# Two helices against an Mrr-like N-terminal domain

The target is the bacterial restriction system protein Mrr-like N-terminal domain-containing protein.

Target sequence: MPIPDFQSIMLPLLKLCDDGKEYTNREAIEALSQDFGLTEDEQKELLPSGQQCVFDNRVAWARAHMKMARLFENTRRGVFRITERGLDVLKKNPTEINLRFLRQFPEYEEAREKHKENRQQASSPEVEEQESENKTPAEQLEEAYQTLRNNLAREILTHSN

Starting binder sequence: DDDDDDDDDDDDEFDFMMNFAGKEYIAMVKDFKKLLKELEKELKKAKKKGGDDDEIEELEKLAKKVVKGIKKLGKIMQNIYDDILELF

Co-folded model of the target and the binder:
Amino acid sequence: MPIPDFQSIMLPLLKLCDDGKEYTNREAIEALSQDFGLTEDEQKELLPSGQQCVFDNRVAWARAHMKMARLFENTRRGVFRITERGLDVLKKNPTEINLRFLRQFPEYEEAREKHKENRQQASSPEVEEQESENKTPAEQLEEAYQTLRNNLAREILTHSN
Amino acid sequence: DDDDDDDDDDDDEFDFMMNFAGKEYIAMVKDFKKLLKELEKELKKAKKKGGDDDEIEELEKLAKKVVKGIKKLGKIMQNIYDDILELF
Repeated sequence: MPIPDFQSIMLPLLKLCDDGKEYTNREAIEALSQDFGLTEDEQKELLPSGQQCVFDNRVAWARAHMKMARLFENTRRGVFRITERGLDVLKKNPTEINLRFLRQFPEYEEAREKHKENRQQASSPEVEEQESENKTPAEQLEEAYQTLRNNLAREILTHSN
Repeated sequence: DDDDDDDDDDDDEFDFMMNFAGKEYIAMVKDFKKLLKELEKELKKAKKKGGDDDEIEELEKLAKKVVKGIKKLGKIMQNIYDDILELF
């Protein structure tokens, strides 16, 4: 099975933390790896550049969005826990948590509005956001890099040898 | 240790999130700078051998594409920095 995208991680991550205890990112990653049934190879799979694990990157990004929505709070450096709002969400027994679900929270929507204003959106922000929202920033960067790198490598090899 | 350490949690989270994109960015720029150095070396070699204008022009176009690639990665990284900054 493919490694889950960061939006698919959100509900399981919230459920993991429903005991109200503190978690580190590493602890959450390890527990979710078991919950998703990731093989050792999938747990260690790196982004194409070789700098970081795909799953670690996706868990971190899911957590960041959920913190922005106030479903998690940091208790100290590198340590977080579910909030009362996060527990209330779980009580409603949602079938899925994704970015659209998070828009119901005012703190999240306020941050999104600042993001749009600062980025200077091109044409159709809602459509463009839906198309790119399944990828973390590192994954978006990696795609652009691989496209540029592959085109350059082909041209360089035909001339350098 | 005193309670002063716990009021910087947002800064630590910013650094944490930046680390994921930043590792990729640094490695990607380093790779393109290496490619640019290799193209510069090939350009010098072609000019010394008396390579014709078409060969030199093609190598210059490739070097420009590498520079544009570095600039594009930088723009994407700046957008990522701004997005992460808005979270905190």

Every structure and every outcome described here is computed by a structure prediction model; none has been measured in the laboratory.

## K23R and L62P

The first design makes two swaps in the starting binder, which serves as the first reference: K23R on helix 1 and L62P on helix 2. Together they are predicted to be harmful, and the reference stands. Lys23 only grazes the target's Gln51, whereas Leu62 rests against Glu155 and His159. With both swaps, the model finds no reliable placement for the binder. Proline fits poorly inside a helix, so L62P is the likelier culprit, though the two are not separated.

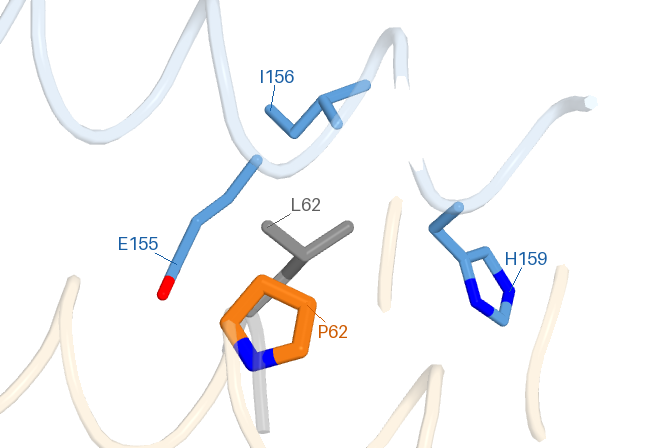
Close-up of L62P, with the old side chain in gray, the new one in orange and the target's Glu155, Ile156 and His159 in blue. Dashes in these pictures mark polar contacts in a single prediction; some don't hold up in repeat predictions, and the text doesn't count them.

## E24W, L39I and K65A

E24W and L39I on helix 1 join K65A on helix 2, and the trio is predicted to be very harmful. The reference is kept. Glu24 lies over the target's Leu47, Gln51 and Gln52 and hydrogen-bonds to Ser49 and Gln52; Lys65 forms a salt bridge with Glu155; Leu39 has no steady contact. None of these interactions can be confirmed in the new design, whose pose is unreliable. Tryptophan and alanine cannot replace the lost charges, which may contribute to the setback.

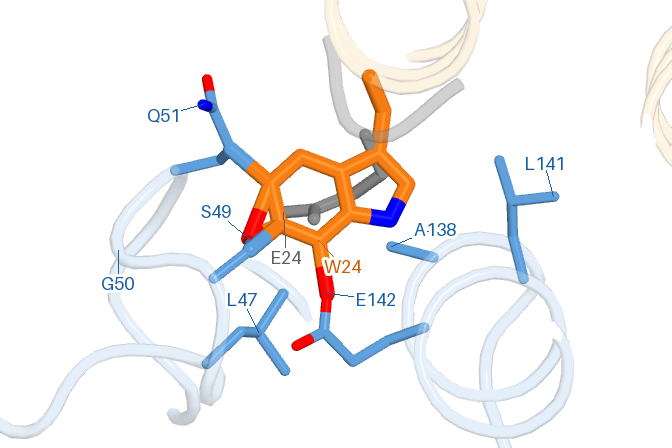
Close-up of E24W beside the target's Leu47, Ser49, Gly50, Gln51, Ala138, Leu141 and Glu142.

## F20N and N79V

This design pairs F20N on helix 1 with N79V on helix 2. It is predicted to be harmful and is not carried forward. In the reference, Phe20 sits against the target's Gln52, Asn57 and Ala60, while its backbone hydrogen-bonds to Gln52. Asn79 has no steady contact. The binder's placement becomes uncertain after the swaps. Asparagine is smaller and more polar than phenylalanine, a plausible reason for the loss at this partly greasy site.

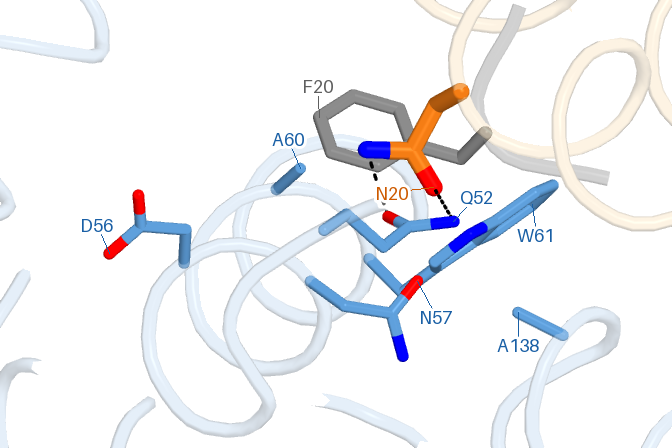
Close-up of F20N near the target's Gln52, Asp56, Asn57, Ala60, Trp61 and Ala138.

## F20S, F32W and I80W

Here F20S and F32W alter helix 1, and I80W alters helix 2. The combination is predicted to be very harmful, so the reference remains unchanged. Phe20 covers Gln52, Asn57 and Ala60 of the target; Phe32 covers Tyr145, Leu148, Arg149 and Leu152; Ile80 meets Pro137. No dependable pose survives to show what the new side chains do. Serine gives up the aromatic bulk of Phe20, but the two added tryptophans could also be responsible.

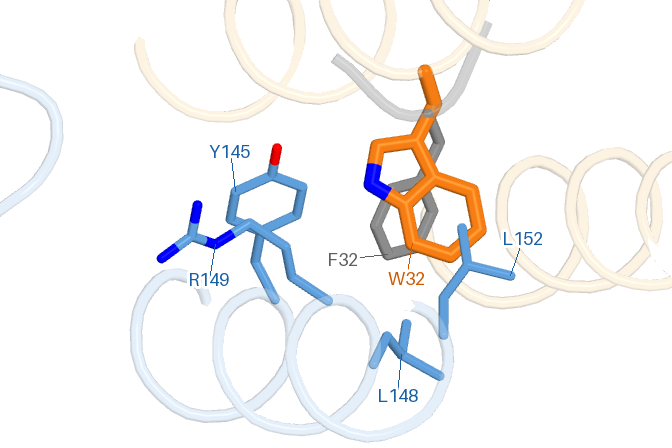
Close-up of F32W with the target's Tyr145, Leu148, Arg149 and Leu152.

## M28Y and D83Q

With M28Y on helix 1 and D83Q on helix 2, the design is predicted to be very helpful and becomes the reference. Met28 touches the target's Leu141, Glu142 and Tyr145; Tyr28 keeps all three and adds Pro48. Asp83 gives up a hydrogen bond to His115 and a salt bridge with Arg119, though Gln83 still touches His115. The aromatic ring's wider contact may help, but the gain belongs to the pair.

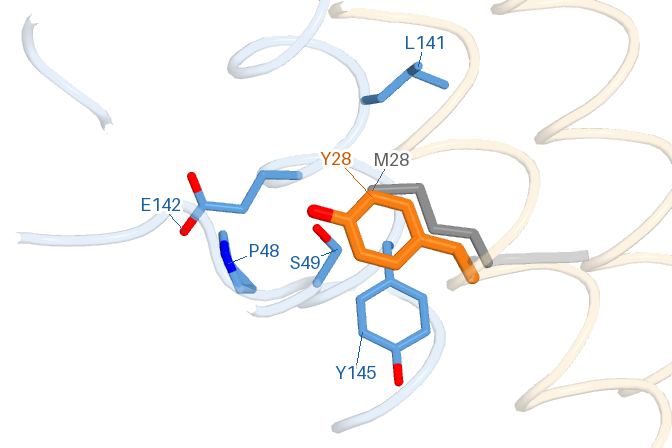
Close-up of M28Y alongside the target's Pro48, Ser49, Leu141, Glu142 and Tyr145.

## D10W, A21W and M77W

Three tryptophans enter at once: D10W in the leading loop, A21W on helix 1 and M77W on helix 2. They are predicted to be very harmful, and the reference is retained. Trp21 gains firm contact with the target's Pro137 and Ala138, but Trp10 merely brushes Arg77 and Trp77 finds no steady partner. Elsewhere, Phe20 loses its backbone hydrogen bond to Gln52. The added bulk may disturb neighboring contacts, though no single swap can be blamed.

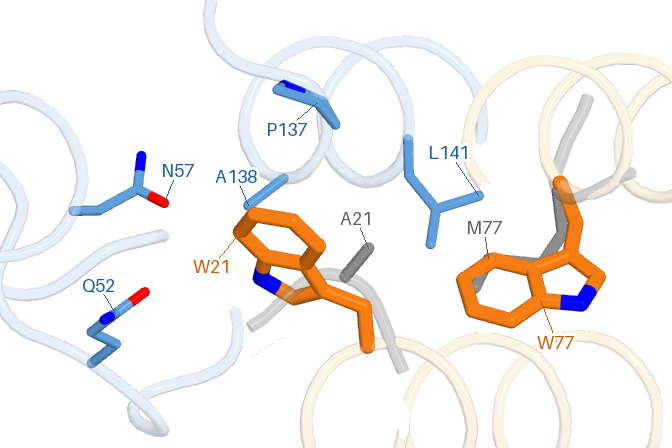
Close-up of A21W and M77W near the target's Gln52, Asn57, Pro137, Ala138 and Leu141.

## E13Y and E86N

E13Y lies on helix 1 and E86N on helix 2. The design is predicted to be harmful and is set aside. Glu13 forms salt bridges with the target's Arg63 and Lys67; Tyr13 has no steady contact. Glu86 touches Lys114 and His115 and hydrogen-bonds to Asn118 and the backbone of His115. Asn86 keeps His115 and bonds instead to the backbone of Ala111. Losing negative charge beside basic residues is a likely weakness, at one position or both.

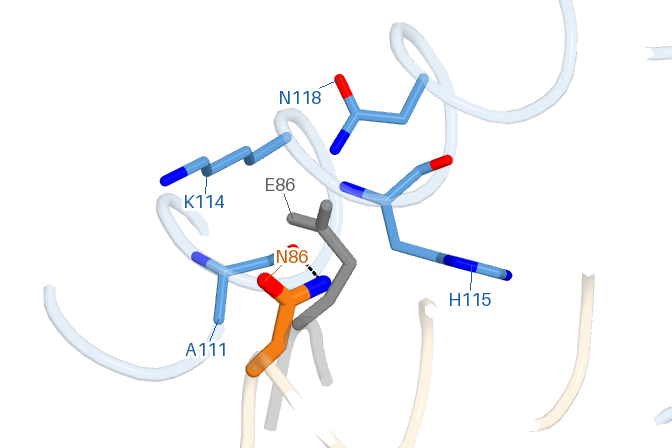
Close-up of E86N with the target's Ala111, Lys114, His115 and Asn118.

## E86D and L87M

Both swaps, E86D and L87M, fall near the end of helix 2. They are predicted to be harmless, leaving the design about level with the reference, which is kept. Asp86 still hydrogen-bonds to the target's His115 and Asn118, though it loses contact with Lys114. Met87 touches Trp61, His65 and Met68, just as Leu87 does. Preserving the negative charge at one position and the greasy character at the other probably explains the small effect.

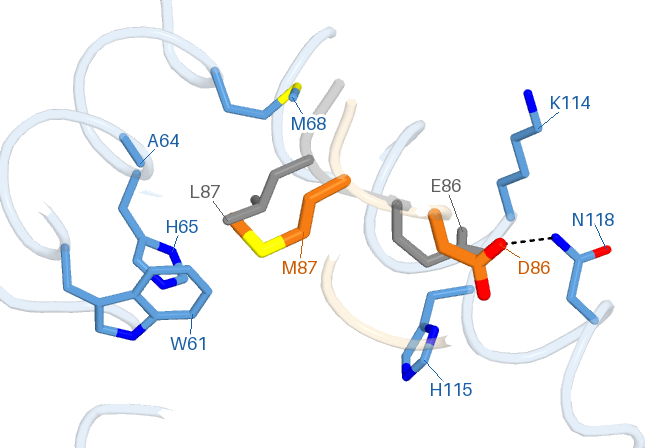
Close-up of E86D and L87M among the target's Trp61, Ala64, His65, Met68, Lys114, His115 and Asn118.

## F32W and E58D

F32W on helix 1 is combined with E58D on helix 2, and the result is predicted to be very harmful. The reference does not change. Trp32 gains a hydrogen bond to the target's Tyr145 and still touches Leu148 and Leu152, but loses Arg149. Nearby, Asp31 loses its hydrogen bond to Tyr145 and its salt bridge with Arg149. Asp58 has a weaker hold on His159 than Glu58. Tryptophan's extra size may upset this neighborhood, despite its new bond.

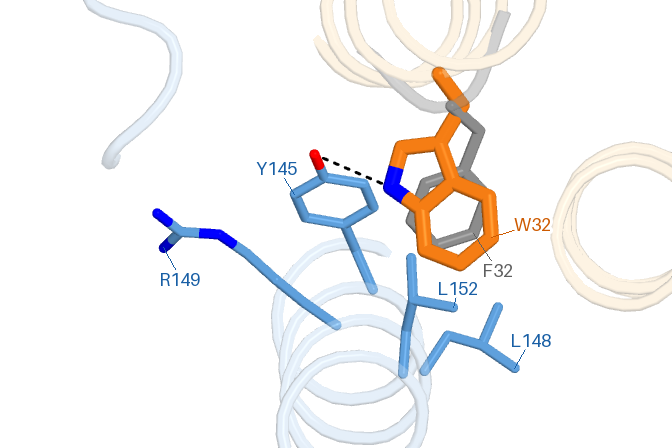
Close-up of F32W beside the target's Tyr145, Leu148, Arg149 and Leu152.

## Y28W and I80L

This design tests Y28W on helix 1 with I80L on helix 2. It is predicted to be very harmful, so Tyr28 and Ile80 stay in the reference. Tyr28 contacts the target's Pro48, Leu141, Glu142 and Tyr145, while Ile80 meets Pro137 and Leu141. The altered binder has no trustworthy pose. Tryptophan is larger than tyrosine and may not fit as well, but the contacts cannot settle the cause, and I80L may share it.

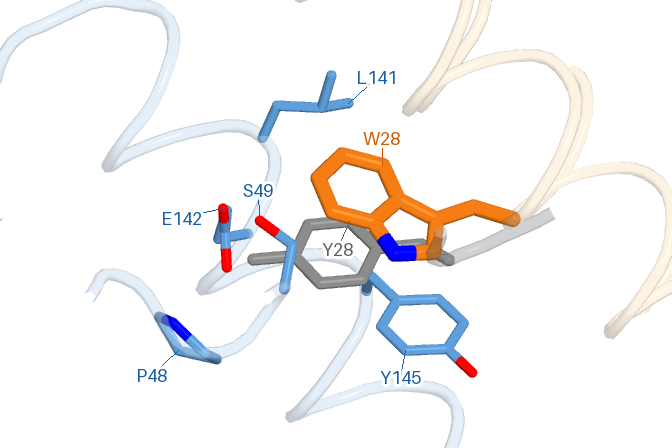
Close-up of Y28W with the target's Pro48, Ser49, Leu141, Glu142 and Tyr145.

## F20D, E24D and I80R

F20D and E24D change helix 1, while I80R changes helix 2. Predicted to be very harmful, this design leaves the reference in place. Phe20 and Ile80 offer greasy surfaces to target residues including Ala60 and Pro137, respectively; Glu24 hydrogen-bonds to Ser49 and Gln52. After the swaps the interface cannot be placed with confidence. Putting charge where two hydrophobic side chains had been is a reasonable explanation, although E24D is not tested separately.

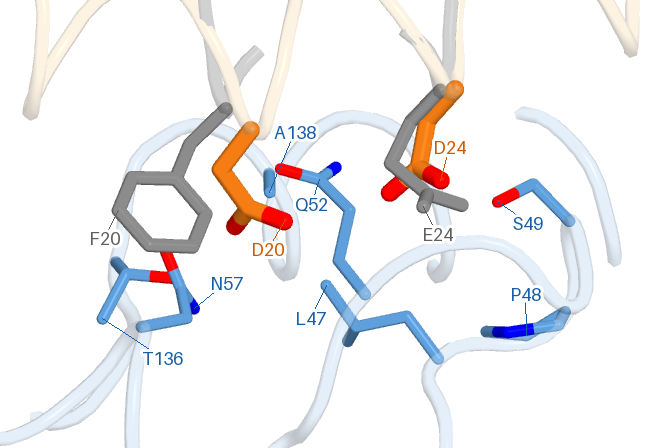
Close-up of F20D and E24D, with the variant laid onto the earlier design's pose, near the target's Leu47, Pro48, Ser49, Gln52, Asn57, Thr136 and Ala138.

## L35N and L87A

L35N on helix 1 and L87A on helix 2 are predicted to be very harmful together. The reference keeps both leucines. Leu35 rests on the target's Ile156, and Leu87 on Trp61, His65 and Met68. The model no longer gives a clear binding pose once they are replaced. Asparagine is polar and alanine is small, so both swaps remove hydrophobic surface; that shared loss may matter, but their separate effects are unknown.

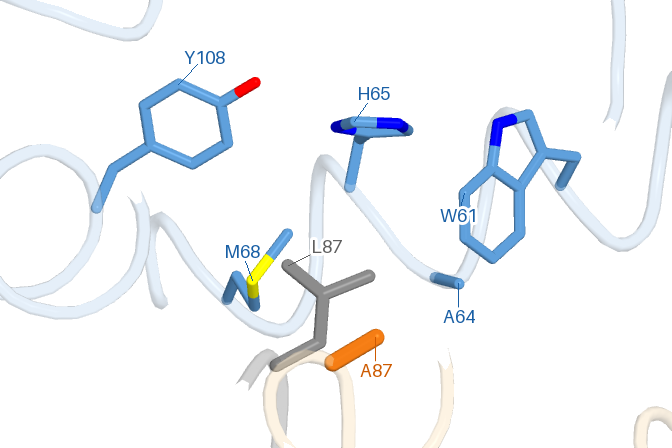
Close-up of L87A around the target's Trp61, Ala64, His65, Met68 and Tyr108.

## E24D and E58S

E24D on helix 1 and E58S on helix 2 form a pair predicted to be harmful, and it is not adopted. Asp24 keeps a hydrogen bond to the target's Ser49 but loses Leu47 and Gln52. Ser58 hydrogen-bonds to His159, which Glu58 had only touched. Phe20 also loses its backbone hydrogen bond to Gln52. Aspartate's shorter side chain may account for the reduced reach at position 24, but not necessarily for the whole outcome.

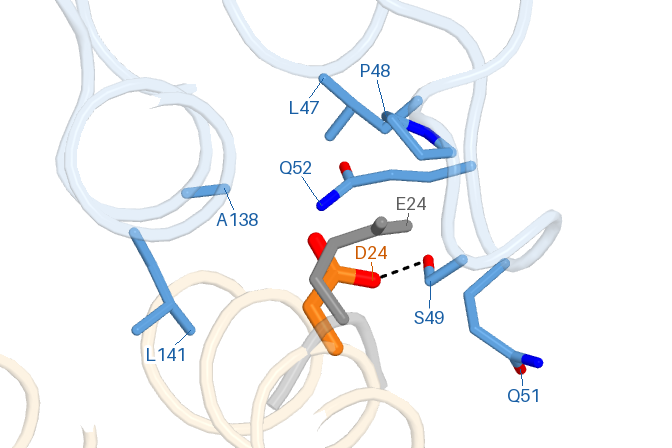
Close-up of E24D beside the target's Leu47, Pro48, Ser49, Gln51, Gln52, Ala138 and Leu141.

## E24S and G69Y

Now E24S on helix 1 is joined by G69Y on helix 2. The design is predicted to be helpful and becomes the new reference. Ser24 retains one hydrogen bond to the target's Ser49 while losing Glu24's contacts with Leu47 and Gln52. Gly69 just meets Leu148; Tyr69 reaches Leu148, Asn151 and Leu152. The larger aromatic side chain plausibly offsets the losses at position 24, but the benefit cannot be assigned to either swap alone.

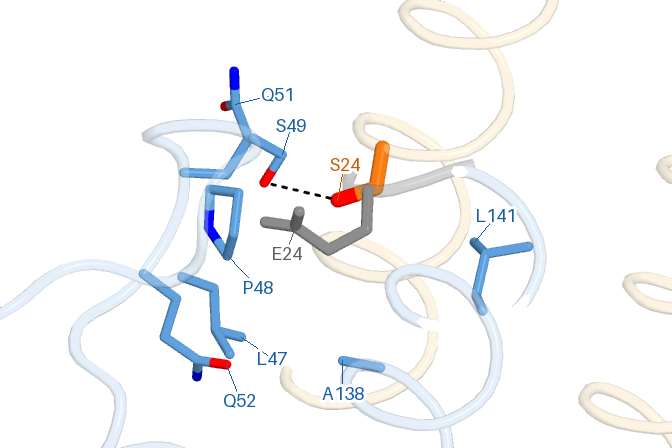
Close-up of E24S near the target's Leu47, Pro48, Ser49, Gln51, Gln52, Ala138 and Leu141.

## Q83M and L87P

Q83M and L87P both alter helix 2, and together are predicted to be very harmful. The reference is unchanged. Gln83 hydrogen-bonds to the target's Gln140, a bond Met83 lacks. Leu87 covers Trp61, Ala64, His65 and Met68, whereas Pro87 makes only slight contact with Arg103. The whole binder shifts, and Ser24 loses its bond to Ser49. Proline's poor fit in a helix may contribute, though Q83M changes at the same time.

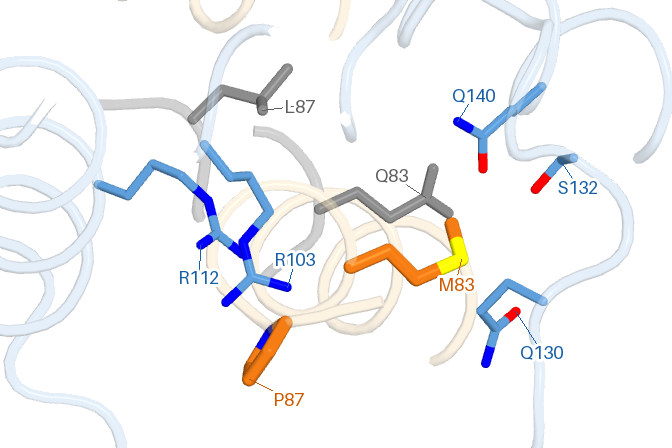
Close-up of L87P and Q83M, with the old binder laid onto the new pose, near the target's Arg103, Arg112, Gln130, Ser132 and Gln140.

## D15E, M17L and D82L

D15E and M17L sit on helix 1, and D82L on helix 2. This trio is predicted to be helpful and is carried forward as the reference. Leu17 touches the target's Ala60 and Trp61, where Met17 met Trp61 and Pro137. Glu15 loses Asp15's salt bridge with Arg77, and Leu82 has no steady contact. Phe20 gains contact with Asp56. These modest rearrangements do not clearly explain the improvement, or show which swap supplies it.

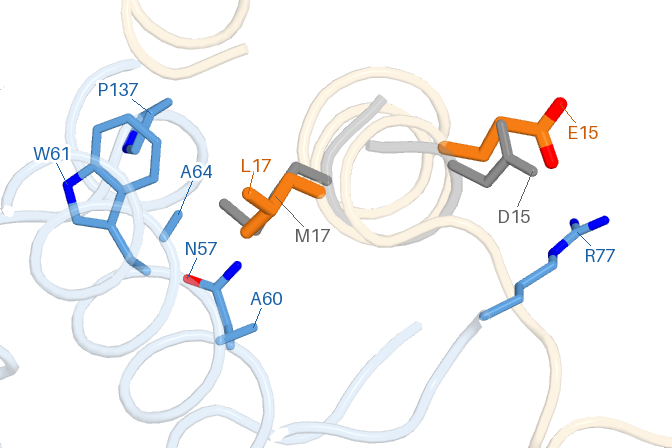
Close-up of M17L and D15E with the target's Asn57, Ala60, Trp61, Ala64, Arg77 and Pro137.

## F20Y and I80F

F20Y on helix 1 and I80F on helix 2 are predicted to be very harmful, and neither is kept. Tyr20 hydrogen-bonds to the target's Ser49 and touches Gln51 and Ala138, but loses Asp56, Asn57 and the backbone bond to Gln52. Phe80 keeps Pro137 but loses Leu141. Gln83 also loses its bond to Gln140. Tyrosine's added polar group may favor a different arrangement at position 20, yet I80F could be equally important.

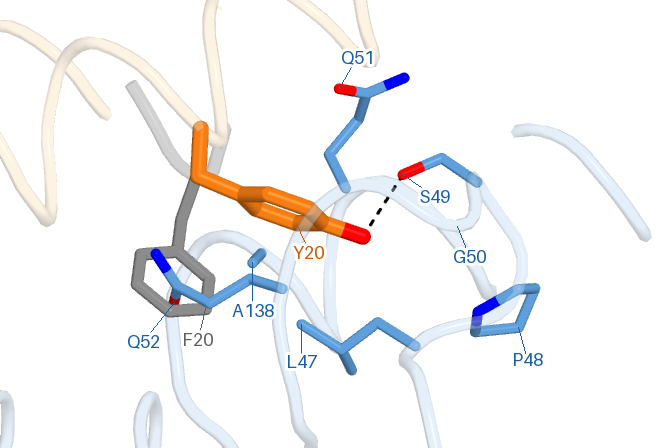
Close-up of F20Y among the target's Leu47, Pro48, Ser49, Gly50, Gln51, Gln52 and Ala138.

## The final binder

The best design overall is the reference that includes D15E, M17L and D82L, along with the earlier M28Y, D83Q, E24S and G69Y. It is predicted to be a far better binder than the starting design.

Final binder sequence: DDDDDDDDDDDDEFEFLMNFAGKSYIAYVKDFKKLLKELEKELKKAKKKGGDDDEIEELEKLAKKVVKYIKKLGKIMQNIYLQILELF

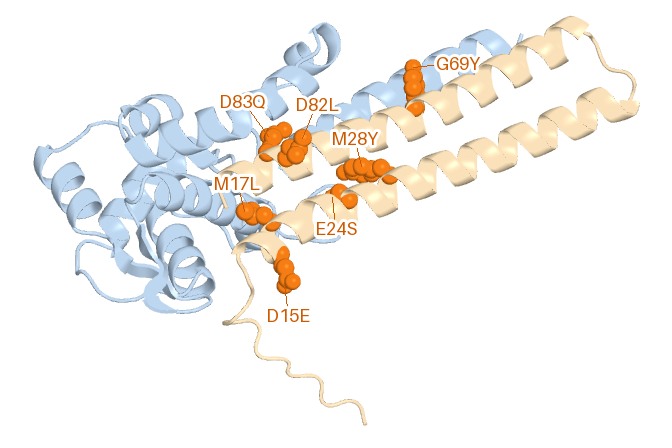
The whole final complex, with the target in pale blue, the binder in pale orange and the side chains that differ from the start as orange spheres.

## What this target wants from a binder

The predictions favor two helices with hydrophobic side chains at their core and polar or charged groups at selected contacts. On helix 1, phenylalanine is the safest choice at position 20: asparagine, serine, aspartate and tyrosine all appear in harmful designs, though always with other swaps. Phe32 suits the surface around the target's Tyr145 and Leu148, and both designs with tryptophan there fare very badly. Position 28 favors tyrosine over methionine or tryptophan, again with companion changes.

On helix 2, position 87 needs a hydrophobic side chain of reasonable size. Leucine and methionine look interchangeable, while alanine and proline occur in very harmful designs. Ile80 is best left alone, since every design that replaces it fails to improve, but its own share of the damage is unresolved. Tyrosine at 69 is promising for reaching Leu148, Asn151 and Leu152.

Acidic side chains at 13 and 31 suit the target's basic Lys67 and Arg149, respectively; the second pairing is seen in the contacts but not tested by a swap at 31. At 24, serine is acceptable in a helpful pair, while tryptophan and aspartate appear only in harmful combinations. The predictions advise against proline within the helices and against adding tryptophan simply to gain surface.